Engineer: The target is a CG-1 domain-containing protein from Mesangiospermae.

Target sequence: MAVNRRTGVAPVLDIEKILQEAQHRWLRPTEICEILRNYHKFCIAPEPPNKPTSGSLFLFDRKVLRYFRRDGHNWRKKKDGKTVKEAHEKLKAGSIDVLHCYYAHGEDKEGFQRRSYWMLEGALMHIVLVHYREVKVLIHSLIRLTFIFVSS

Starting minibinder: GRAAELRAQMRKLKKQYFDELASYFRMAAEREELEEILSKSTEEEASRIRIGGKSLKENDAALKASMARMTAMAAEFLRLKKQLREVEQ

The predicted pose of the binder on its target:
């Protein structure tokens, strides 16, 4: 949704499928690499998003927008109370490390995460893909249904 | 009596609902595990990954179907409850 295609540029590979899948799951490293390699077919966001919802994807240029992480969400902080606590991991395509991945966890929403990805090396290290997702069990729906069976 | 018959139907439906709810939570936990593994897998590995005998897509379909069944059970329970009230007035 937030990653918009440029008018008149057709996707070369399964990009449409990848974007559709991002609404429902985290993307695999090869899928993330595919988006990053094809960044020119999408709009680079000129400013940080304001409280993006689950399923949102954004592309940023780190050389242009330094504070792309300022997204309005309340992310869990390190012990200093100021710095967002981000776990870091290198992700593989096959046997080869290809991506940095930084994880932030929502303070106010259990299961809400932001994952930020960029290439480990090469000409595209400045292009960032950011993906927001809330992994949930639909607790509210289940509470309402269950209440029907336990109320007198 | 009719009231006793309605109560029996409601008890059966309540049991069915809670059995389904337990299944739903099991599948939801499996979905969480599937998504975590898949987010770090290769394309080739991803095609073979199953938990509880289901791929991520199959698990999603099962969760959706399970929620639909529970919703229908709740609606039926309310219908029976209304009928019981009418009988016992």
């Amino acid at each position: 949704m937030a990653v918009n295609r440029r008018t008149g540029v057709a996707p070369v590979l399964d990009i449409e499928k990848i974007l559709q899948e991002a609404q429902h799951r985290w993307l695999r490293p090869t899928e993330i690499c595919e988006i990053l390699r094809n960044y020119h077919k999408f709009c680079i966001a000129p400013e940080p998003p304001n409280k993006p919802t689950s399923g949102s994807l954004f592309l940023f240029d780190r050389k242009v927008l330094r504070y792309f992480r300022r997204d309005g969400h309340n992310w869990r902080k390190k012990k200093d109370g100021k710095t967002v606590k981000e776990a870091h991991e290198k992700l593989k395509a096959g046997s080869i490390d290809v991506l940095h991945c930084y994880y932030a966890h929502g303070e106010d929403k259990e299961g809400f995460q932001r994952r930020s990805y960029w290439m480990l090396e090469g000409a595209l290290m400045h292009i960032v893909l950011v993906h927001y997702r809330e992994v949930k069990v639909l607790i509210h729906s289940l509470i309402r249904l269950t209440f029907i069976f336990v109320s007198s | 009596g009719r009231a006793a018959e309605l109560r029996a139907q409601m008890r059966k439906l309540k049991k069915q609902y809670f059995d389904e709810l337990a299944s739903y939570f099991r599948m939801a936990a499996e979905r969480e595990e599937l998504e975590e593994i898949l987010s770090k897998s290769t394309e080739e590995e991803a095609s073979r990954i199953r938990i509880g005998g289901k791929s991520l897509k199959e698990n999603d379909a099962a969760l959706k179907a399970s929620m639909a069944r529970m919703t229908a059970m709740a609606a039926e329970f309310l219908r029976l409850k209304k009928q019981l009230r009418e009988v016992e007035q």

Analyst: Every structure and every effect on binding here comes from computation, not experiment.

Engineer: In the first trial, does F25W+A74L give stronger predicted binding than the starting sequence?

Analyst: No, predicted binding weakens. In the binder's first helix, Phe25 rests against target Val137 and Leu142, whereas tryptophan meets Ile139 instead. In its third helix, Leu74 adds target Ile148 to alanine's contact with Phe149, but binder Phe77 and Leu78 lose Ile148. The extra bulk may displace useful packing. The starting design remains the parent sequence.

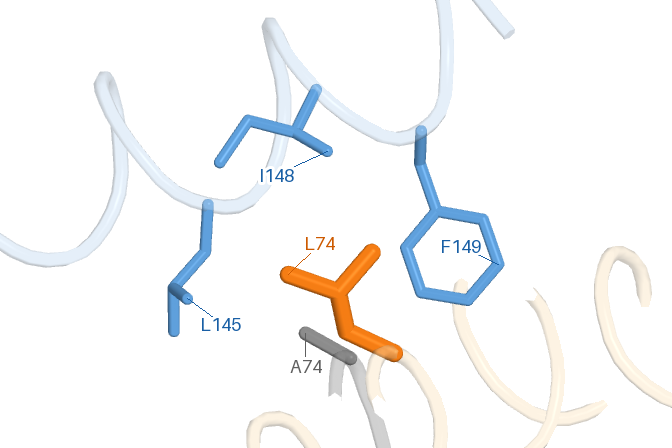
A74L beside target Leu145, Ile148 and Phe149, with the old side chain gray, the new one orange and target residues blue. Throughout, dashed lines are the polar contacts of just the one model drawn; some don't hold up in repeat predictions, and the text doesn't count them.

Engineer: Does S39F+M70Y strengthen binding?

Analyst: No, predicted binding gets much weaker. Binder Ser39 touches target Trp26 and hydrogen-bonds to Arg115, while binder Met70 lies against target Leu142. Phenylalanine cannot make that hydrogen bond, and both rings may crowd their sites, but the variant has no reliable pose to confirm this.

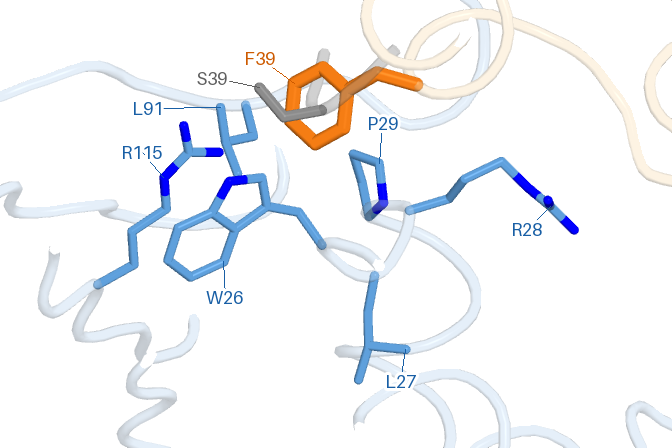
S39F with target Trp26, Arg28, Pro29 and Arg115.

Engineer: Does F25L+L38A+S41Y retain, exceed or fall short of the parent sequence's binding?

Analyst: It falls short in the prediction. Binder Leu38 and the loop residue Ser41 only graze the target near Arg28, while Phe25 covers Val137 and Leu142. A smaller leucine could cover that greasy patch less well, though the variant's placement is uncertain.

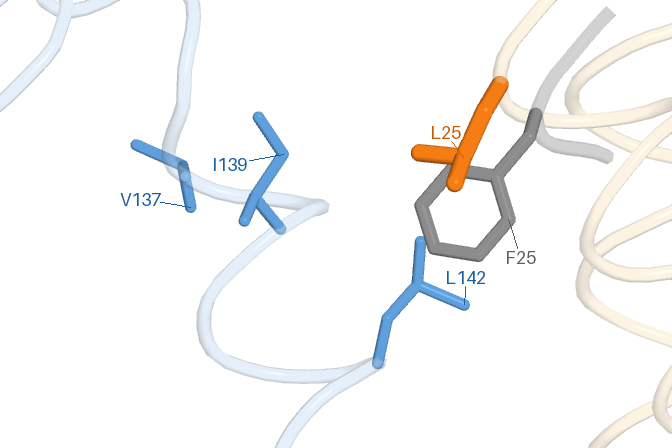
F25L with target Val137, Ile139 and Leu142.

Engineer: Imagine a version differing only by Y17A+F77A. How would its affinity compare?

Analyst: Its predicted affinity is lower. Binder Tyr17, in the first helix, lies across target Leu145, Thr146 and Phe149 and hydrogen-bonds to Thr146. Binder Phe77 covers target Ile148 and Phe149. No dependable pose emerges, but alanines would plausibly leave much of that target helix bare.

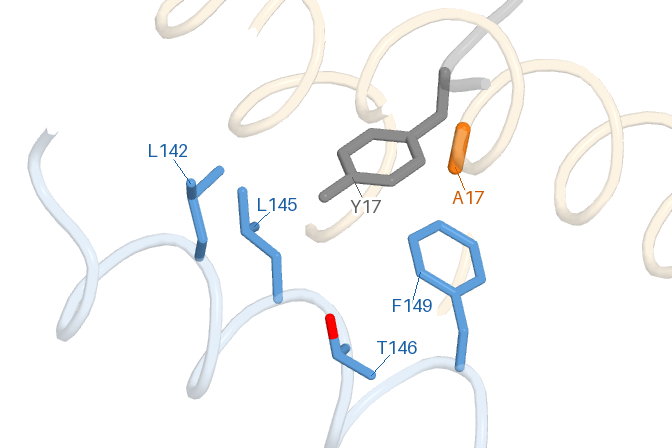
Y17A with target Leu142, Leu145, Thr146 and Phe149.

Engineer: Would one anticipate K40E+T42G+F77Y to bind less well?

Analyst: Yes, weaker binding is predicted. Binder Lys40 forms a salt bridge with target Glu89, which glutamate would repel. Glycine may loosen the binder loop where Thr42 skims the target, and Tyr77 brings a hydroxyl toward nonpolar target Ile148 and Phe149. With the pose unsettled, these remain possibilities.

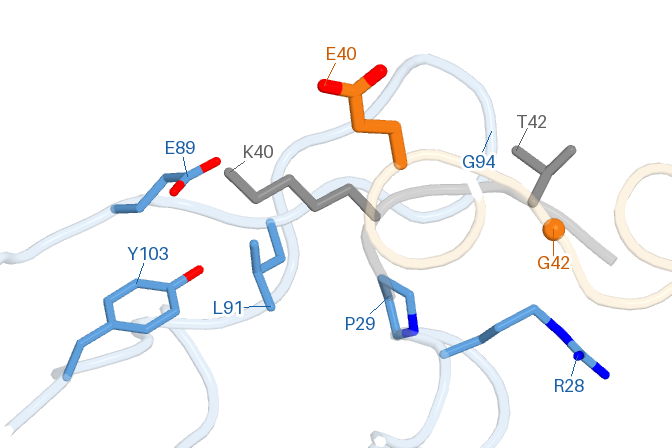
K40E+T42G laid onto the earlier pose, near target Arg28, Glu89 and Gly94.

Engineer: Does E35H+A74G bring about stronger binding?

Analyst: Yes, stronger binding is predicted, and this becomes the parent sequence. In the binder's first helix, His35 keeps glutamate's contact with target Arg25 but gives up Trp26 and the salt bridge to Arg133, which binder Glu32 takes over. Gly74 only brushes target Phe149, while binder Phe18 gains contact with it. Losing the methyl may let the helices settle differently, but neither swap is isolated.

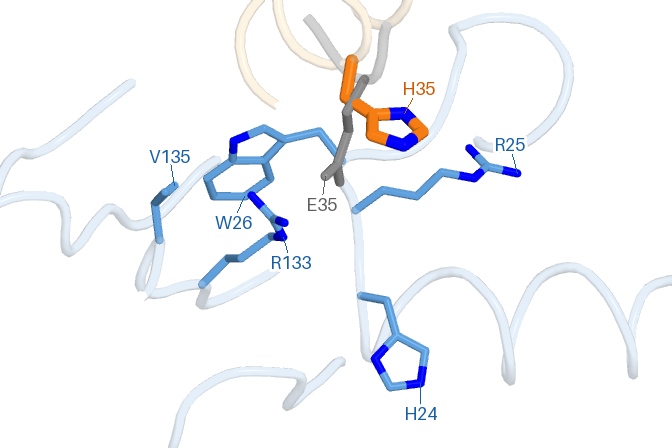
E35H with target Arg25, Trp26 and Arg133.

Engineer: Does H35F+S39A+K57N strengthen binding?

Analyst: Yes, it strengthens predicted binding, and all three swaps carry forward. The binder shifts on the target. Where His35 touches target Arg25, Phe35 nestles among Lys85, Ala87, Tyr103 and His105, a plausible home for a nonpolar ring. Ala39 trades serine's contacts with target Trp26 and Arg115 for Lys85. In the third helix, Lys57 has no steady partner, but Asn57 touches target Leu91 and hydrogen-bonds through its backbone to Glu89. Binder Glu32 and Glu36 now pair with target Arg76 and Lys85.

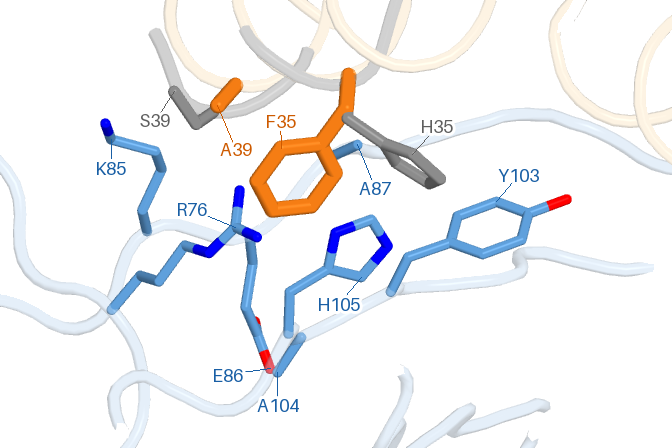
S39A and H35F, with the old binder laid onto the new pose, near target Lys85, Ala87, Tyr103 and His105.

Engineer: Does F18Q+L56I retain, exceed or fall short of the parent sequence's binding?

Analyst: It is predicted to fall short. Binder Phe18 covers target Thr146, Phe149 and Val150, while polar glutamine finds no lasting contact. Binder Ile56 keeps leucine's contacts with target Glu89 and Tyr103, so the lost ring is the likelier cause.

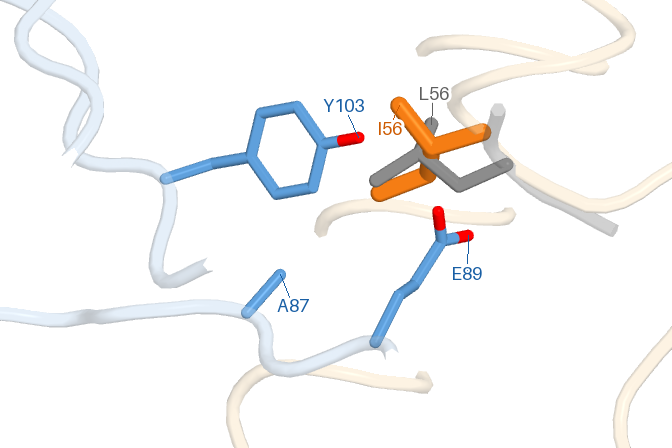
L56I with target Ala87, Glu89 and Tyr103.

Engineer: How would affinity compare with E45D+M67L+V87A?

Analyst: Predicted affinity is far lower. Binder Glu45 and Val87 have no steady target partners, while Met67, in the third helix, reaches target Leu138 and Leu142. Branched leucine may fit worse than flexible methionine, but without a trustworthy pose the contacts cannot explain so large a drop.

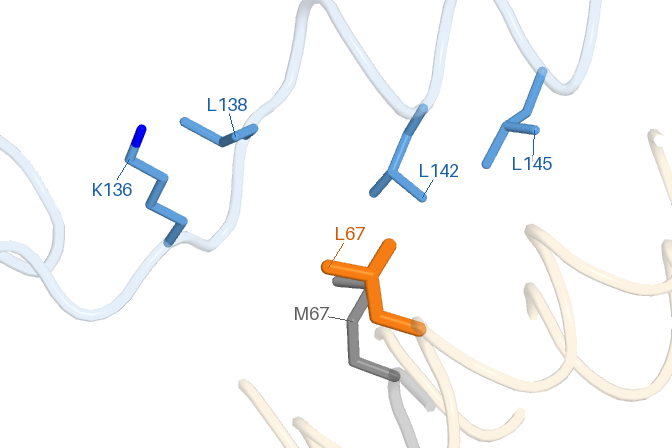
M67L with target Leu138, Leu142 and Leu145.

Engineer: Would one anticipate S55L+N57F to bind less well?

Analyst: Yes, far weaker binding is expected. Binder Ser55, in a loop, lightly touches target Glu89, and Asn57 holds its backbone against that residue. Large nonpolar side chains might obstruct this close approach to the target strand, although the new arrangement is unclear.

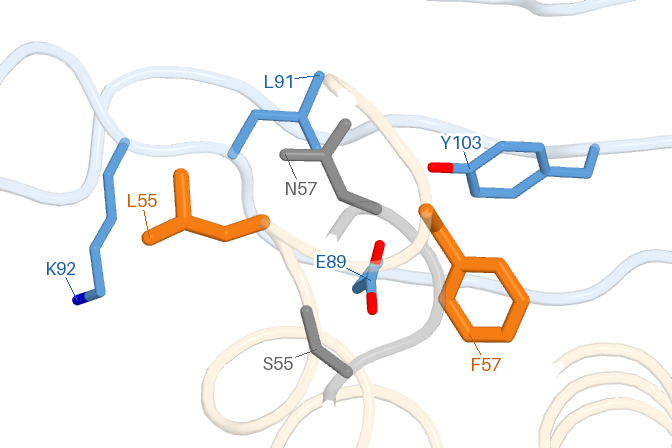
N57F and S55L laid onto the earlier pose, near target Glu89, Leu91 and Tyr103.

Engineer: Does Y24D+L56I+K81L bring about stronger binding?

Analyst: No, predicted binding weakens sharply, with no convincing pose. Binder Tyr24 leans on target Leu142, so aspartate would put a charge against a hydrophobic surface. That seems the likeliest problem, since Ile56 preserves its contacts in the F18Q+L56I trial and binder Lys81 only grazes the target's tail.

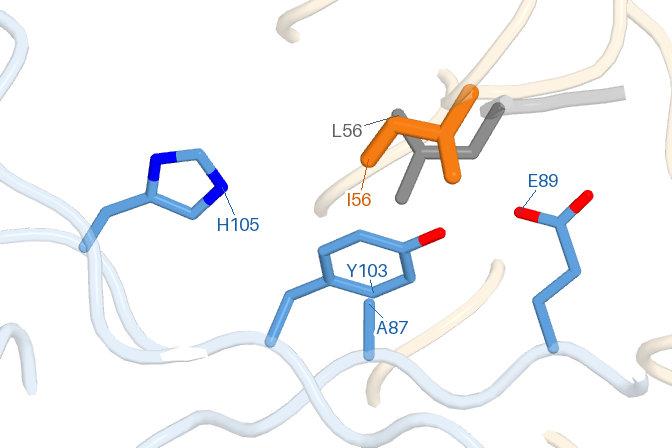
L56I with target Ala87, Glu89, Tyr103 and His105.

Engineer: Does F35E+N57K+F77Y strengthen binding?

Analyst: No, predicted binding gets much weaker, and the binder moves. Glu35 leaves the site around target Tyr103 and returns to Trp26 and Arg133, while Lys57 loses asparagine's hold on target Glu89 and Leu91. The salt bridges to target Arg76 and Lys85 disappear. Tyr77 still covers target Ile148 and Phe149, though not Ser152, so suspicion falls mainly on the other swaps.

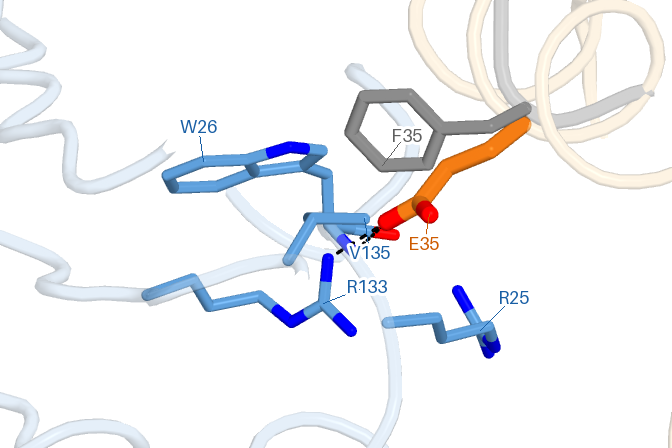
F35E, with the old binder laid onto the new pose, near target Arg25, Trp26 and Arg133.

Engineer: Does A46F+D60P retain, exceed or fall short of the parent sequence's binding?

Analyst: It falls far short in the prediction. Ala46, in the binder's second helix, just reaches target His88, and binder Asp60 forms a salt bridge with target Arg115. Proline removes that charge and could distort the third helix, while phenylalanine might crowd His88. The pose is too uncertain to tell.

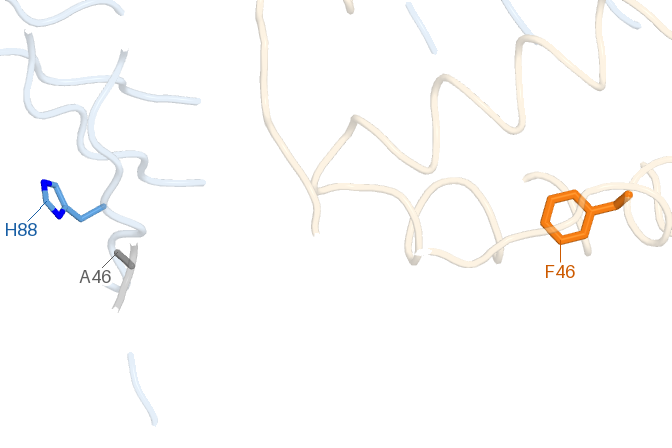
A46F laid onto the earlier pose, beside target His88.

Engineer: Imagine a version with E36P+G74S. How would its affinity compare?

Analyst: Its computed affinity is much lower, and its position is unresolved. Proline removes binder Glu36's salt bridge to target Lys85 and may bend the first helix. Serine adds a hydroxyl where binder Gly74 skims nonpolar target Leu145, Ile148 and Phe149. Either could hurt.

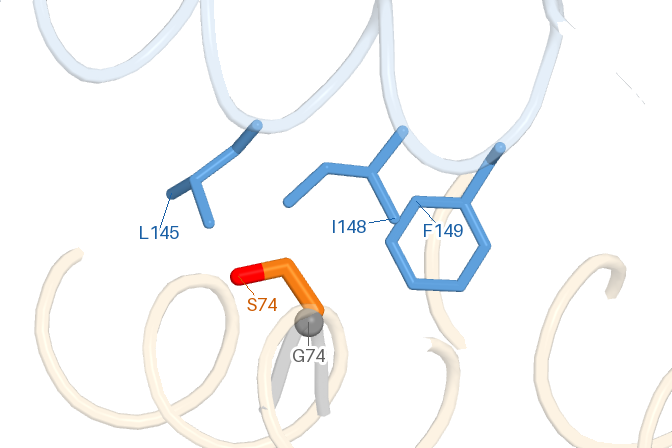
G74S laid onto the earlier pose, near target Leu145, Ile148 and Phe149.

Engineer: Would one anticipate K64E+F77L to bind less well?

Analyst: No, better binding is predicted, making this the parent sequence. In the binder's third helix, Lys64 scarcely reaches target Arg25, whereas Glu64 forms a salt bridge with Arg133. Leu77 drops phenylalanine's contact with target Ser152 but keeps Ile148 and Phe149, so a ring appears unnecessary there. Binder Leu13 also gains target Phe149, and Asn57 adds a backbone hydrogen bond to target Tyr103. The charge pairing is an appealing explanation, but the swaps come together.

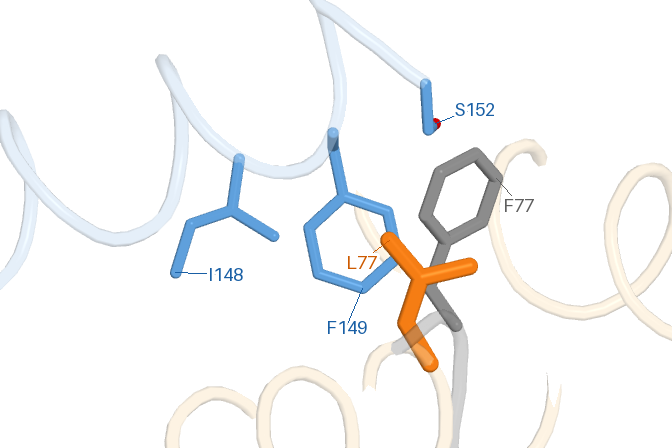
F77L with target Ile148, Phe149 and Ser152.

Engineer: Does S55R+L78W bring about stronger binding?

Analyst: No, predicted binding weakens. Binder Arg55 turns serine's glancing contact with target Glu89 into a salt bridge. However, Trp78 loses leucine's contact with target Ile148, and binder Lys81 comes away from target Ser152. The lost packing may outweigh the new charge pair.

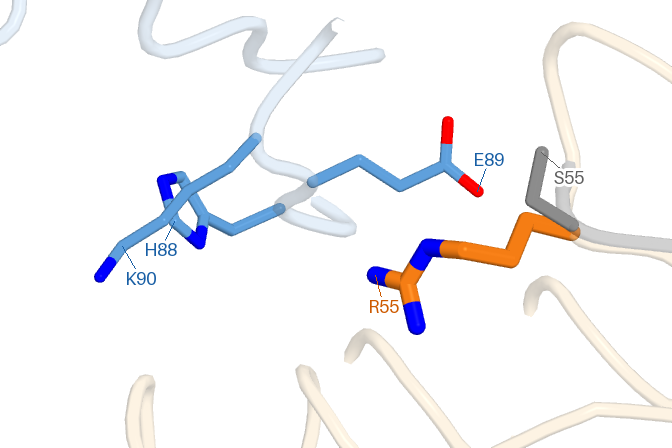
S55R with target His88, Glu89 and Lys90.

Engineer: Does K14V+F25V+A39Y strengthen binding?

Analyst: No, predicted binding gets far weaker. Binder Tyr39 extends alanine's contact with target Lys85 to Glu86, Ala87 and His105, hydrogen-bonding to the last. But Val14 loses lysine's packing against target Phe149 and its hydrogen bond to that backbone, and Val25 loses a faint contact with target Leu142. Binder Leu13 and Tyr17 also give up contacts, suggesting that a looser grip on the target helix outweighs the gain.

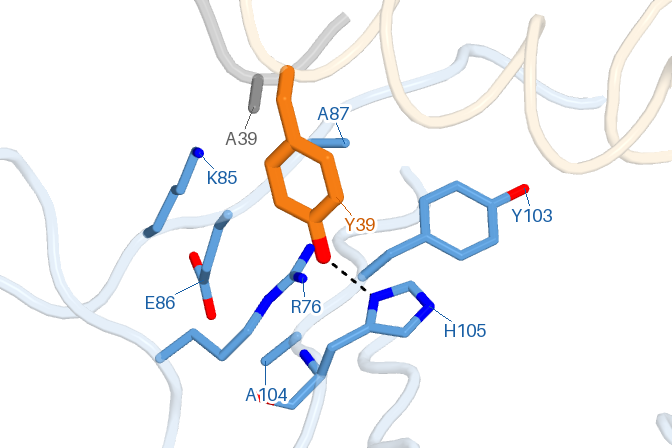
A39Y with target Lys85, Glu86, Ala87 and His105.

Engineer: Does F35E+N57K retain, exceed or fall short of the parent sequence's binding?

Analyst: It is predicted to fall far short. The binder shifts again, with Glu35 leaving the site around target Tyr103 for Arg25, Trp26 and Arg133. Lys57 loses asparagine's hydrogen bonds to target Glu89, Tyr103 and Arg115, and binder Arg31 ends up near the like charge of target Arg133. This pair suffices for a large loss without F77Y, though their separate shares are unknown.

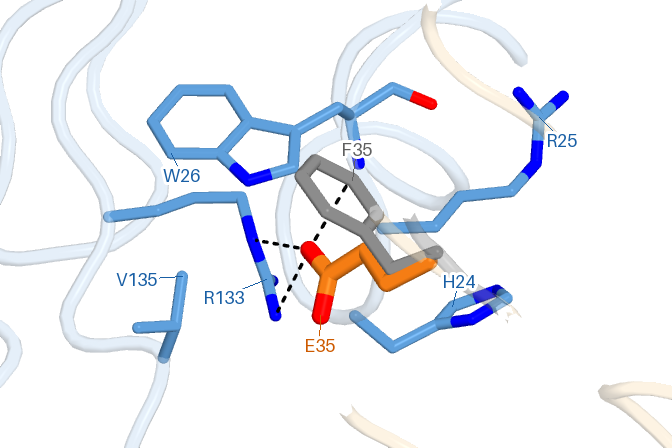
F35E, with the old binder laid onto the new pose, near target His24, Arg25, Trp26 and Arg133.

Engineer: Which design comes out best overall?

Analyst: The one carrying E35F+S39A+K57N+K64E+A74G+F77L. It has a confidently modelled interface and is predicted to bind far better than the start.

Final sequence: GRAAELRAQMRKLKKQYFDELASYFRMAAEREELFEILAKSTEEEASRIRIGGKSLNENDAALEASMARMTAMGAELLRLKKQLREVEQ

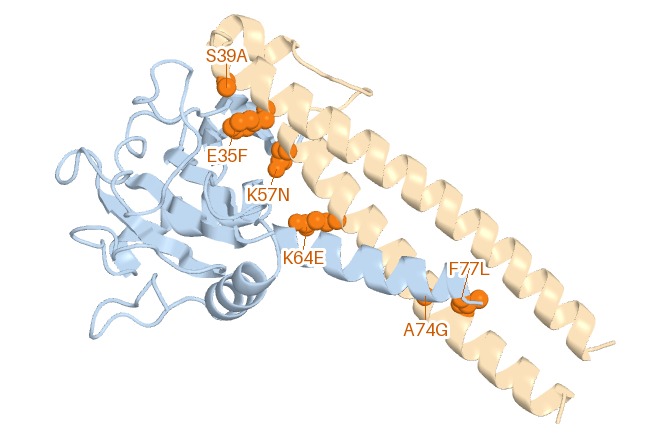
The final complex, with the target pale blue, the binder pale orange and side chains that differ from the start as orange spheres.

Engineer: What does this target want from a binder?

Analyst: The predictions favor holding two surfaces at once. The target helix from Leu138 to Phe149 takes hydrophobic cover from binder Leu13, Tyr17, Phe18, Leu21, Tyr24, Met67, Met70, Met73, Leu77 and Leu78, with hydrogen bonds from Lys14 and Tyr17. Glycine at binder position 74 accompanies a gain there.

On the target's strands, they favor binder Phe35 against Ala87, Tyr103 and His105, together with Asn57, whose backbone bonds to Glu89 and Tyr103. Around these, acidic binder residues at 32, 36, 43, 60 and 64 meet target Arg76, Lys85, Lys90, Arg115 and Arg133.

Since swaps come in groups, the cautions are inferences. The predictions disfavor restoring Glu35 and Lys57 together, putting prolines in the binder's helices, stripping or charging its hydrophobic face, and adding bulk at positions 70, 74 or 78. A new salt bridge or hydrogen bond does not appear to repay lost packing on the target helix.